User: The target is ATP synthase subunit delta from Methylobacillus flagellatus, or possibly one domain of it: MAEAITIARPYAVAVYRLAKEKNALADWSQMLALAAAIAADEQMRAFIDNPKVDAADLERVFLSVSGDRLNEAGTNLIKLLVEYGRLSILPEIAAAFEALKAQDEGVLEAEITAAVQPSDAEFSAIVKRLEAKFGKKVEASVKVDPEIIGGIKIVVGDTVIDASVRGQLQELAYTLKG

The starting design is a 78-residue minibinder: SKEELIKEYKEHGKELIKQMPERKEELEKYEKIFIEKVKKGILSEKMAKFIVEEMARLIKVGDYPAAFAVAKLIIDEN

This is the structural model for those sequences.
Amino acid sequence: MAEAITIARPYAVAVYRLAKEKNALADWSQMLALAAAIAADEQMRAFIDNPKVDAADLERVFLSVSGDRLNEAGTNLIKLLVEYGRLSILPEIAAAFEALKAQDEGVLEAEITAAVQPSDAEFSAIVKRLEAKFGKKVEASVKVDPEIIGGIKIVVGDTVIDASVRGQLQELAYTLKG
Amino acid sequence: SKEELIKEYKEHGKELIKQMPERKEELEKYEKIFIEKVKKGILSEKMAKFIVEEMARLIKVGDYPAAFAVAKLIIDEN
Repeated sequence: MAEAITIARPYAVAVYRLAKEKNALADWSQMLALAAAIAADEQMRAFIDNPKVDAADLERVFLSVSGDRLNEAGTNLIKLLVEYGRLSILPEIAAAFEALKAQDEGVLEAEITAAVQPSDAEFSAIVKRLEAKFGKKVEASVKVDPEIIGGIKIVVGDTVIDASVRGQLQELAYTLKG
Repeated sequence: SKEELIKEYKEHGKELIKQMPERKEELEKYEKIFIEKVKKGILSEKMAKFIVEEMARLIKVGDYPAAFAVAKLIIDEN
């Protein structure tokens, strides 16, 4: 039997390439971290390894525990892993994914939260501004959150750039006090 | 070129059908989808090249399920 990391690597490479192409590295990191944590859970591991549990039940239970935290692409990965009996290597897939990200040393990951999906042109402009600000290549993902009140919120590492209406109101409040 | 990438995908598909005959219908389905998306530009030549190269690498080491899974993941998301 091949080592778990060897079996995991093709899936991690494919997901990493897809995530880079779609500017979704942060989203995939979060989904893979969740999926790996679920697969590593003692009760879930026992369920995955139970020969009396068929693939349909395993898929249904795993996706149910994941809730709405996997998007369509993440769901498709889970379905493929269940199909080939490889769900248990999710921790190794997540680890290999993070190693691939680390090989892009000097690349910042950003999460852009907006009320609506920005256009490709708007997205590119934001990325270029972030690259100029931080002096590094930026890999960004978009999160659509209708509850955000206008504008955008950007998280790069521990730095938060809040250009939302709420952030603008707080800025105005400080000005009025000064 | 698009034509060369389609030719390579078809060659990989034939090998995968040989190695996983129980998946023949699904492999043929995804071949048609790959060809259509490449010709229409829905799947970029850059991503199509990645699929073909990864399939070749995984076929060479004998991980046929992964070779097909890589193709499916990327084709479905484009």

Where does it sit on the target?

Expert: It lies across a helical surface, where the target's Pro10, Tyr11, Ala14, Leu18, Leu77 and Leu80 form a largely nonpolar patch. Around it are Arg17, Glu21, Lys22, Asn76, Glu83, Tyr84 and Arg86. The binder meets this site mainly with helices 3 and 4. All structures and binding effects here are computed predictions, not measurements.

User: Take that design as the parent. If its Leu73Ser mutant were made, would predicted binding suffer?

Expert: Yes, predicted binding would suffer greatly. Leu73, on binder helix 4, rests against the target's Leu77 and Leu80. With serine, no reliable binding arrangement emerges, probably because a small polar side chain cannot cover these leucines.

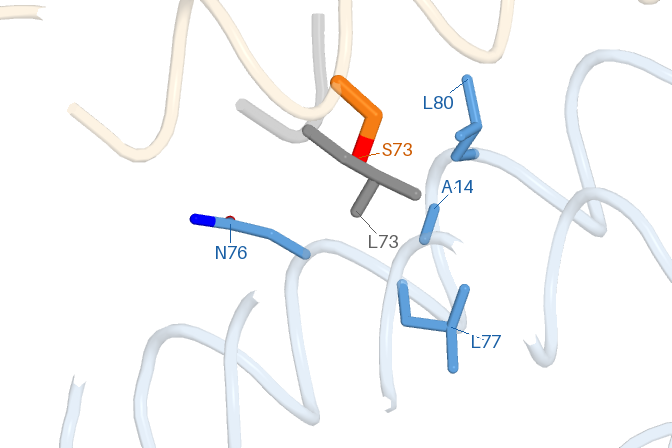
Leu73Ser near target Ala14, Asn76, Leu77 and Leu80, with the old side chain gray, the new one orange and target residues blue. Each close-up shows one of several predicted models, with close polar atoms joined by dashes; a bond that most other predictions lack is treated as absent in the text.

User: Does Asp76Trp reduce the binder's predicted affinity?

Expert: No, it leaves predicted affinity about as is. Asp76 on helix 4 only grazes target Asn76. Tryptophan lies against target Asn76 and Leu80, and binder Ala69 gains contact with target Tyr84. The extra contact brings no clear benefit, so the parent stays.

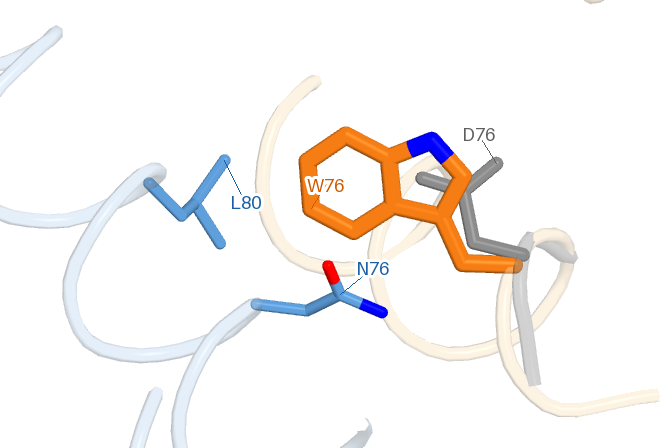
Asp76Trp near target Asn76 and Leu80, with the old binder laid onto the new pose.

User: True or false: Phe50Leu/Glu77His would cost the binder some predicted binding.

Expert: True, much of the predicted binding is lost. Phe50 on helix 3 covers target Val13, Ala14 and Arg17. Glu77 on helix 4 touches target Leu18 and Ala73, and hydrogen-bonds to Asn76 and, through its backbone, Lys22. The mutant cannot be placed with confidence, and neither change can be blamed alone.

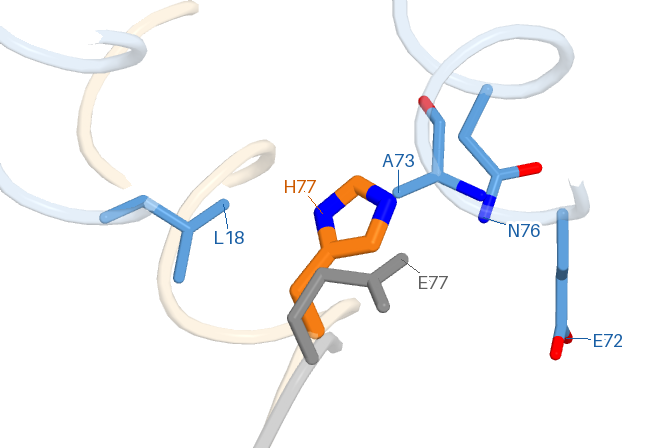
Glu77His near target Leu18, Glu72, Ala73 and Asn76.

User: If Arg23Leu/Glu54Gln were made, would modelled binding suffer?

Expert: No, modelled binding would actually improve, and this mutant becomes the parent. Arg23, in a binder loop, forms a salt bridge with target Glu83 and a hydrogen bond with Tyr84, whereas leucine hardly reaches either. Position 54 on helix 3 skims target Val13 before and after, and binder Ala66 loses contact with target Pro10. These contacts do not explain the gain, which could come from either change.

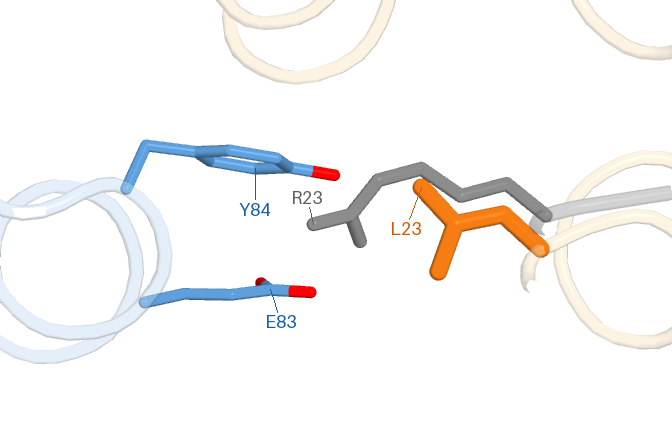
Arg23Leu near target Glu83 and Tyr84.

User: Does Leu23Lys reduce the new parent's computed affinity?

Expert: No, it raises computed affinity, and lysine is carried forward. Where leucine makes only glancing contact, lysine restores the loop's salt bridge to target Glu83 and leans on Tyr84. Its positive tip and flexible hydrocarbon stem plausibly suit an acid beside an aromatic ring.

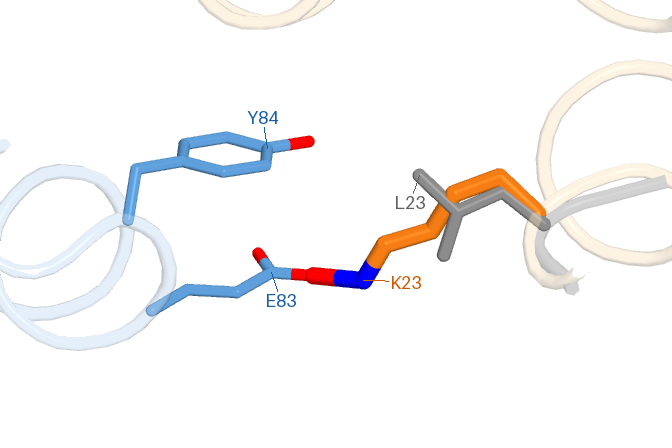
Leu23Lys near target Glu83 and Tyr84.

User: True or false: Lys46Arg would cost some expected binding.

Expert: False; expected binding is retained at about the same level. Lys46 on helix 3 sits near another positive charge, target Arg17, while arginine pairs with target Glu21. That looks favorable, but an exposed salt bridge may earn little in water. The parent keeps lysine.

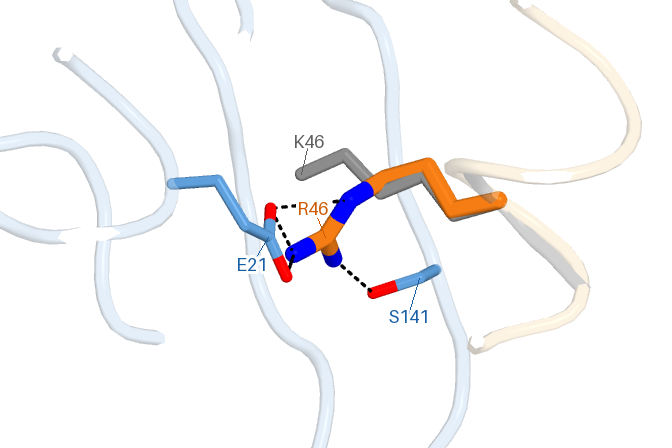
Lys46Arg near target Glu21 and Ser141, with the old binder laid onto the new pose.

User: If Lys23Tyr/Leu73Glu were made, would predicted binding suffer?

Expert: Yes, predicted binding would suffer severely, with no dependable model of the complex. Tyrosine lacks the charge that pairs binder Lys23 with target Glu83, and glutamate brings a charge to where Leu73 meets target Asn76, Leu77 and Leu80. Burying that charge is probably costly, though either change may contribute.

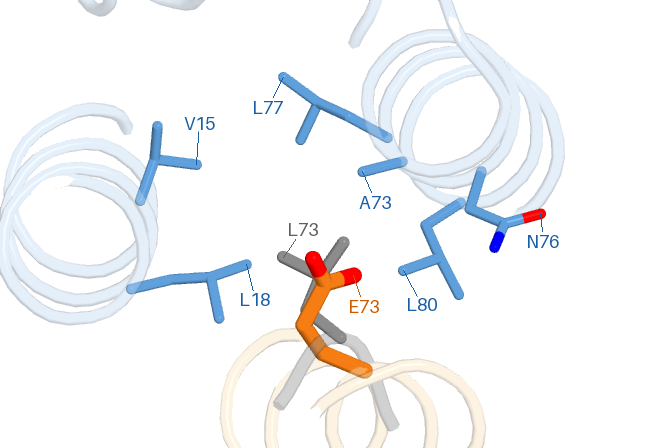
Leu73Glu laid onto the parent's pose, near target Val15, Leu18, Ala73, Asn76, Leu77 and Leu80.

User: Does Phe50Ser/Lys72Leu reduce modelled affinity?

Expert: Yes, it reduces modelled affinity sharply. Serine gives up the ring's cover of target Val13 and Ala14 and only brushes Arg17. On helix 4, Leu72 keeps lysine's contact with target Leu80 and adds Asn76, but forfeits the Glu83 salt bridge. Binder Leu73 also leaves target Leu80, and Glu77 loses its bond to target Lys22. New contacts from binder Met47 to target Leu18 and binder Gln54 to target Arg17 apparently cannot compensate.

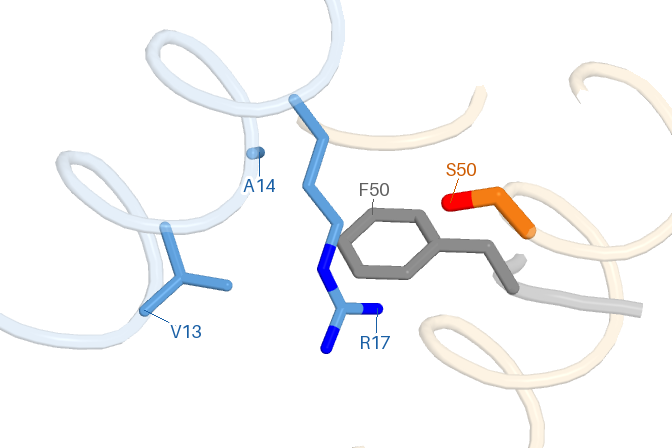
Phe50Ser near target Val13, Ala14 and Arg17.

User: True or false: Ala69Gln would cost some predicted binding.

Expert: False; it gains predicted binding and becomes the parent. Ala69 on helix 4 touches target Tyr11 and Leu80. Glutamine keeps those contacts, reaches target Tyr84, and hydrogen-bonds to Tyr11, Glu83 and the backbone of Leu80. It seems to fill available space while its amide satisfies polar groups bordering the patch. Meanwhile, binder Lys46 is no longer as close to target Arg17, and binder Lys72 comes off target Leu80.

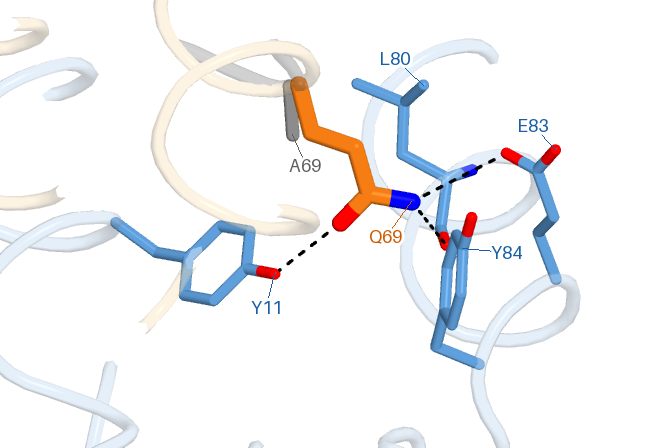
Ala69Gln near target Tyr11, Leu80, Glu83 and Tyr84.

User: If Lys46Pro were made, would computed binding suffer?

Expert: Yes, computed binding would suffer badly, leaving no trustworthy placement. Lys46 now scarcely touches target Arg17, so lost contact explains little. Since arginine is tolerated here, proline probably disturbs the backbone near the start of helix 3.

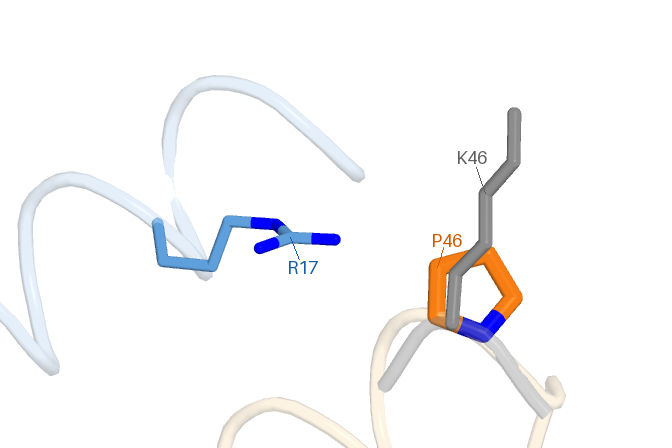
Lys46Pro laid onto the parent's pose, near target Arg17.

User: Does Ser44Ile reduce expected affinity?

Expert: Yes, it reduces expected affinity greatly, and the binder's position becomes uncertain. Ser44, in the loop before helix 3, only grazes target Glu21, so the cause may lie within the binder. Serine often caps the start of a helix with its hydroxyl, which isoleucine cannot do.

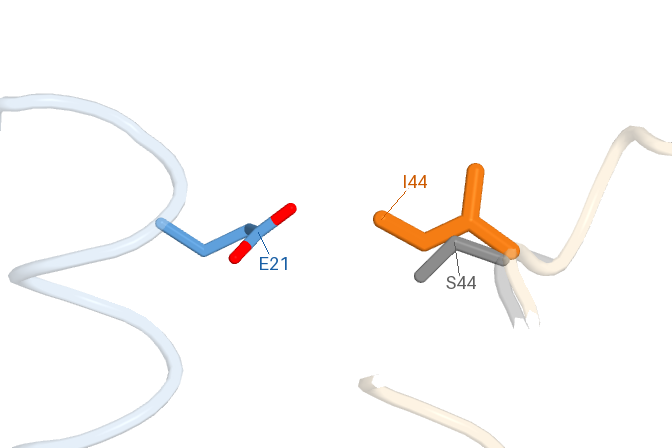
Ser44Ile laid onto the parent's pose, near target Glu21.

User: True or false: Met47Glu/Leu73Glu would cost some modelled binding.

Expert: True, modelled binding falls steeply, and no convincing complex emerges. Met47 on helix 3 lies along target Arg17 and Glu21, while Leu73 nestles among target Leu18, Leu77 and Leu80. The changes are not separated, but the result again fits a need for a nonpolar side chain at binder position 73.

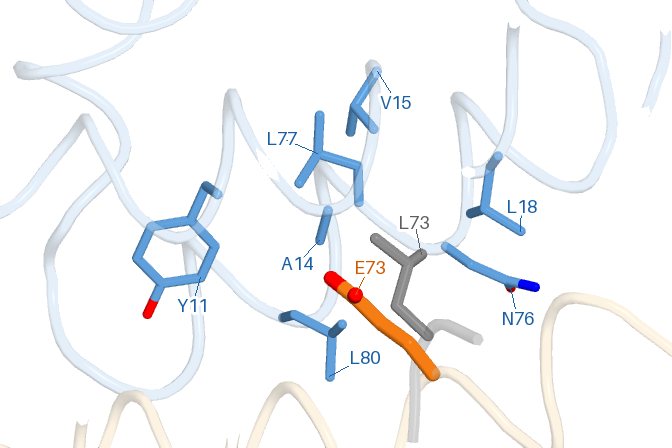
Leu73Glu laid onto the parent's pose, near target Tyr11, Ala14, Val15, Leu18, Asn76, Leu77 and Leu80.

User: If Pro65Asp/Lys72Tyr were made, would predicted binding suffer?

Expert: Yes, predicted binding would suffer heavily. Position 65 on helix 4 touches target Tyr84 with either side chain. Tyr72 meets target Leu80 in place of lysine's salt bridge to Glu83, and binder Gln69 loses its hydrogen bond to that same acid. Losing those links may matter, as may replacing a rigid proline.

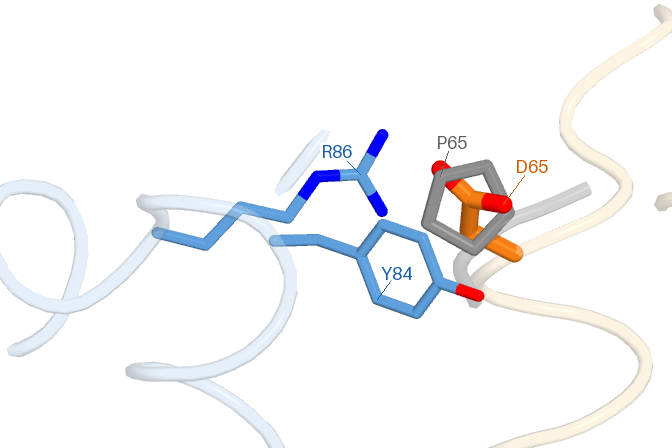
Pro65Asp near target Tyr84 and Arg86.

User: Does Met20Ile/Ala66Gln reduce computed affinity?

Expert: No, it leaves computed affinity roughly as is, and the parent stays. Loop residue Met20 skims target Tyr84, while isoleucine makes no steady contact. On helix 4, Gln66 keeps alanine's contact with target Tyr11, adds Pro10 and hydrogen-bonds to the backbone of Ile7. However, binder Lys23 and Val70 come away from target Tyr84 and Pro10 respectively, so gains and losses may cancel.

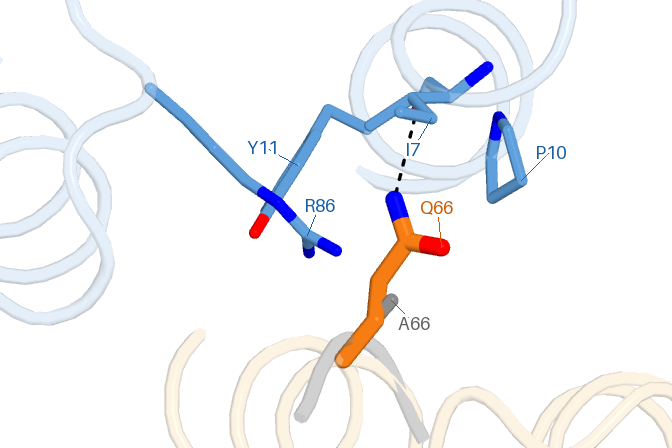
Ala66Gln near target Ile7, Pro10, Tyr11 and Arg86.

User: True or false: Glu77Met would cost some expected binding.

Expert: True, a great deal of expected binding is lost, and the mutant has no reliable placement. Glu77 rests against target Leu18 and Ala73 while hydrogen-bonding to Asn76 and Lys22. Methionine could in principle keep the packing and the backbone bond to Lys22, so the missing carboxylate, a good partner for Asn76, is a likely cause.

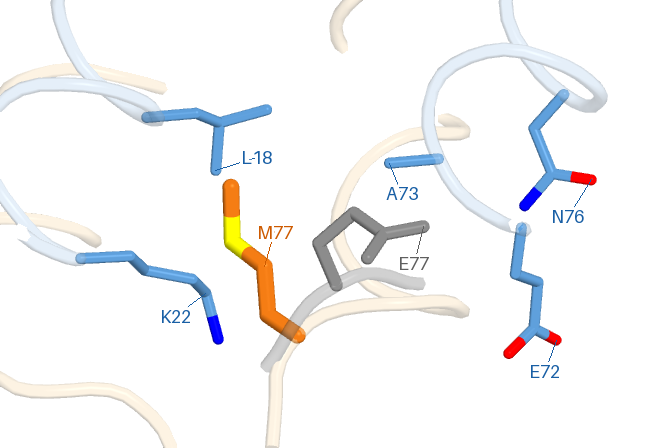
Glu77Met laid onto the parent's pose, near target Leu18, Lys22, Glu72, Ala73 and Asn76.

User: If Leu58Met/Gln69Leu were made, would modelled binding suffer?

Expert: Yes, modelled binding would suffer greatly. Position 58 on helix 3 touches target Pro10 either way. Leu69 still meets target Tyr11, Leu80 and Tyr84 but cannot make glutamine's hydrogen bonds. Binder Leu73 also loses target Leu77, and binder Lys46 again approaches target Arg17. This suggests that bulk alone is insufficient at 69, although Leu58Met may share the blame.

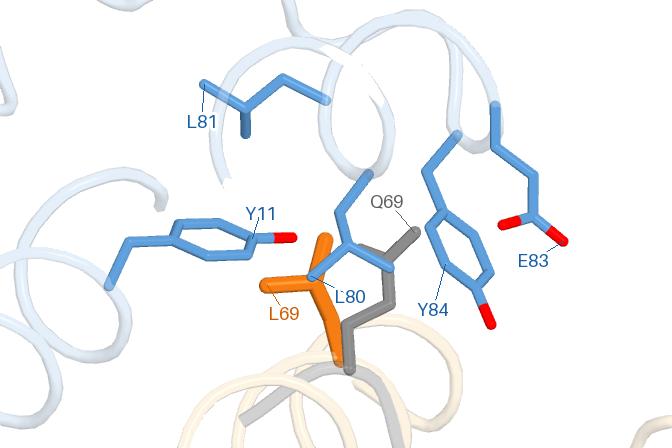
Gln69Leu near target Tyr11, Leu80, Leu81, Glu83 and Tyr84.

User: Which design comes out best overall?

Expert: The one carrying Arg23Lys/Glu54Gln/Ala69Gln is predicted to bind far better than the start, with a confidently modelled interface. Its sequence is: SKEELIKEYKEHGKELIKQMPEKKEELEKYEKIFIEKVKKGILSEKMAKFIVEQMARLIKVGDYPAAFQVAKLIIDEN

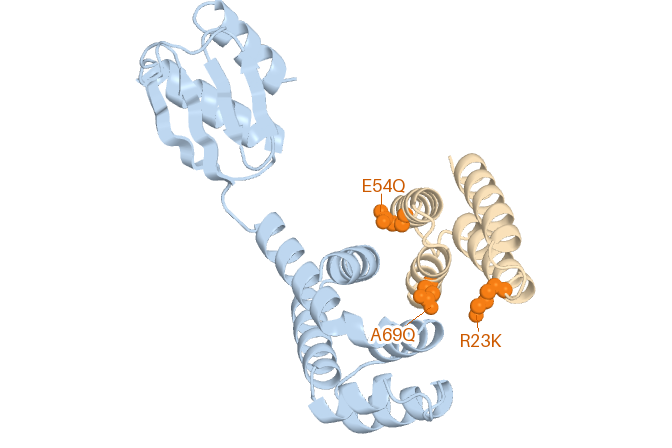
The whole final complex, with the target pale blue, the binder pale orange and side chains that differ from the start as orange spheres.

User: What does this target want from a binder?

Expert: The predictions favor a nonpolar center bordered by well-matched polar groups. On binder helix 4, that means leucine at 73 against the target's leucines, glutamine at 69 to hydrogen-bond with target Tyr11, Glu83 and the Leu80 backbone, and glutamate at 77 beside target Asn76. At loop position 23, they prefer lysine to leucine opposite target Glu83 and Tyr84. They also support keeping the binder's aromatic Phe50 over target Val13, Ala14 and Arg17, and its positive Lys72 near target Glu83, though that evidence comes only from paired changes.

They disfavor small polar or acidic side chains at binder position 73, and nonpolar replacements for Glu77 and probably Gln69. They also argue against isoleucine at 44 and proline at 46, where the binder hardly touches the target but may depend on its own local shape. Added contacts at the rim, as at binder positions 46, 66 and 76, do not necessarily improve predicted binding.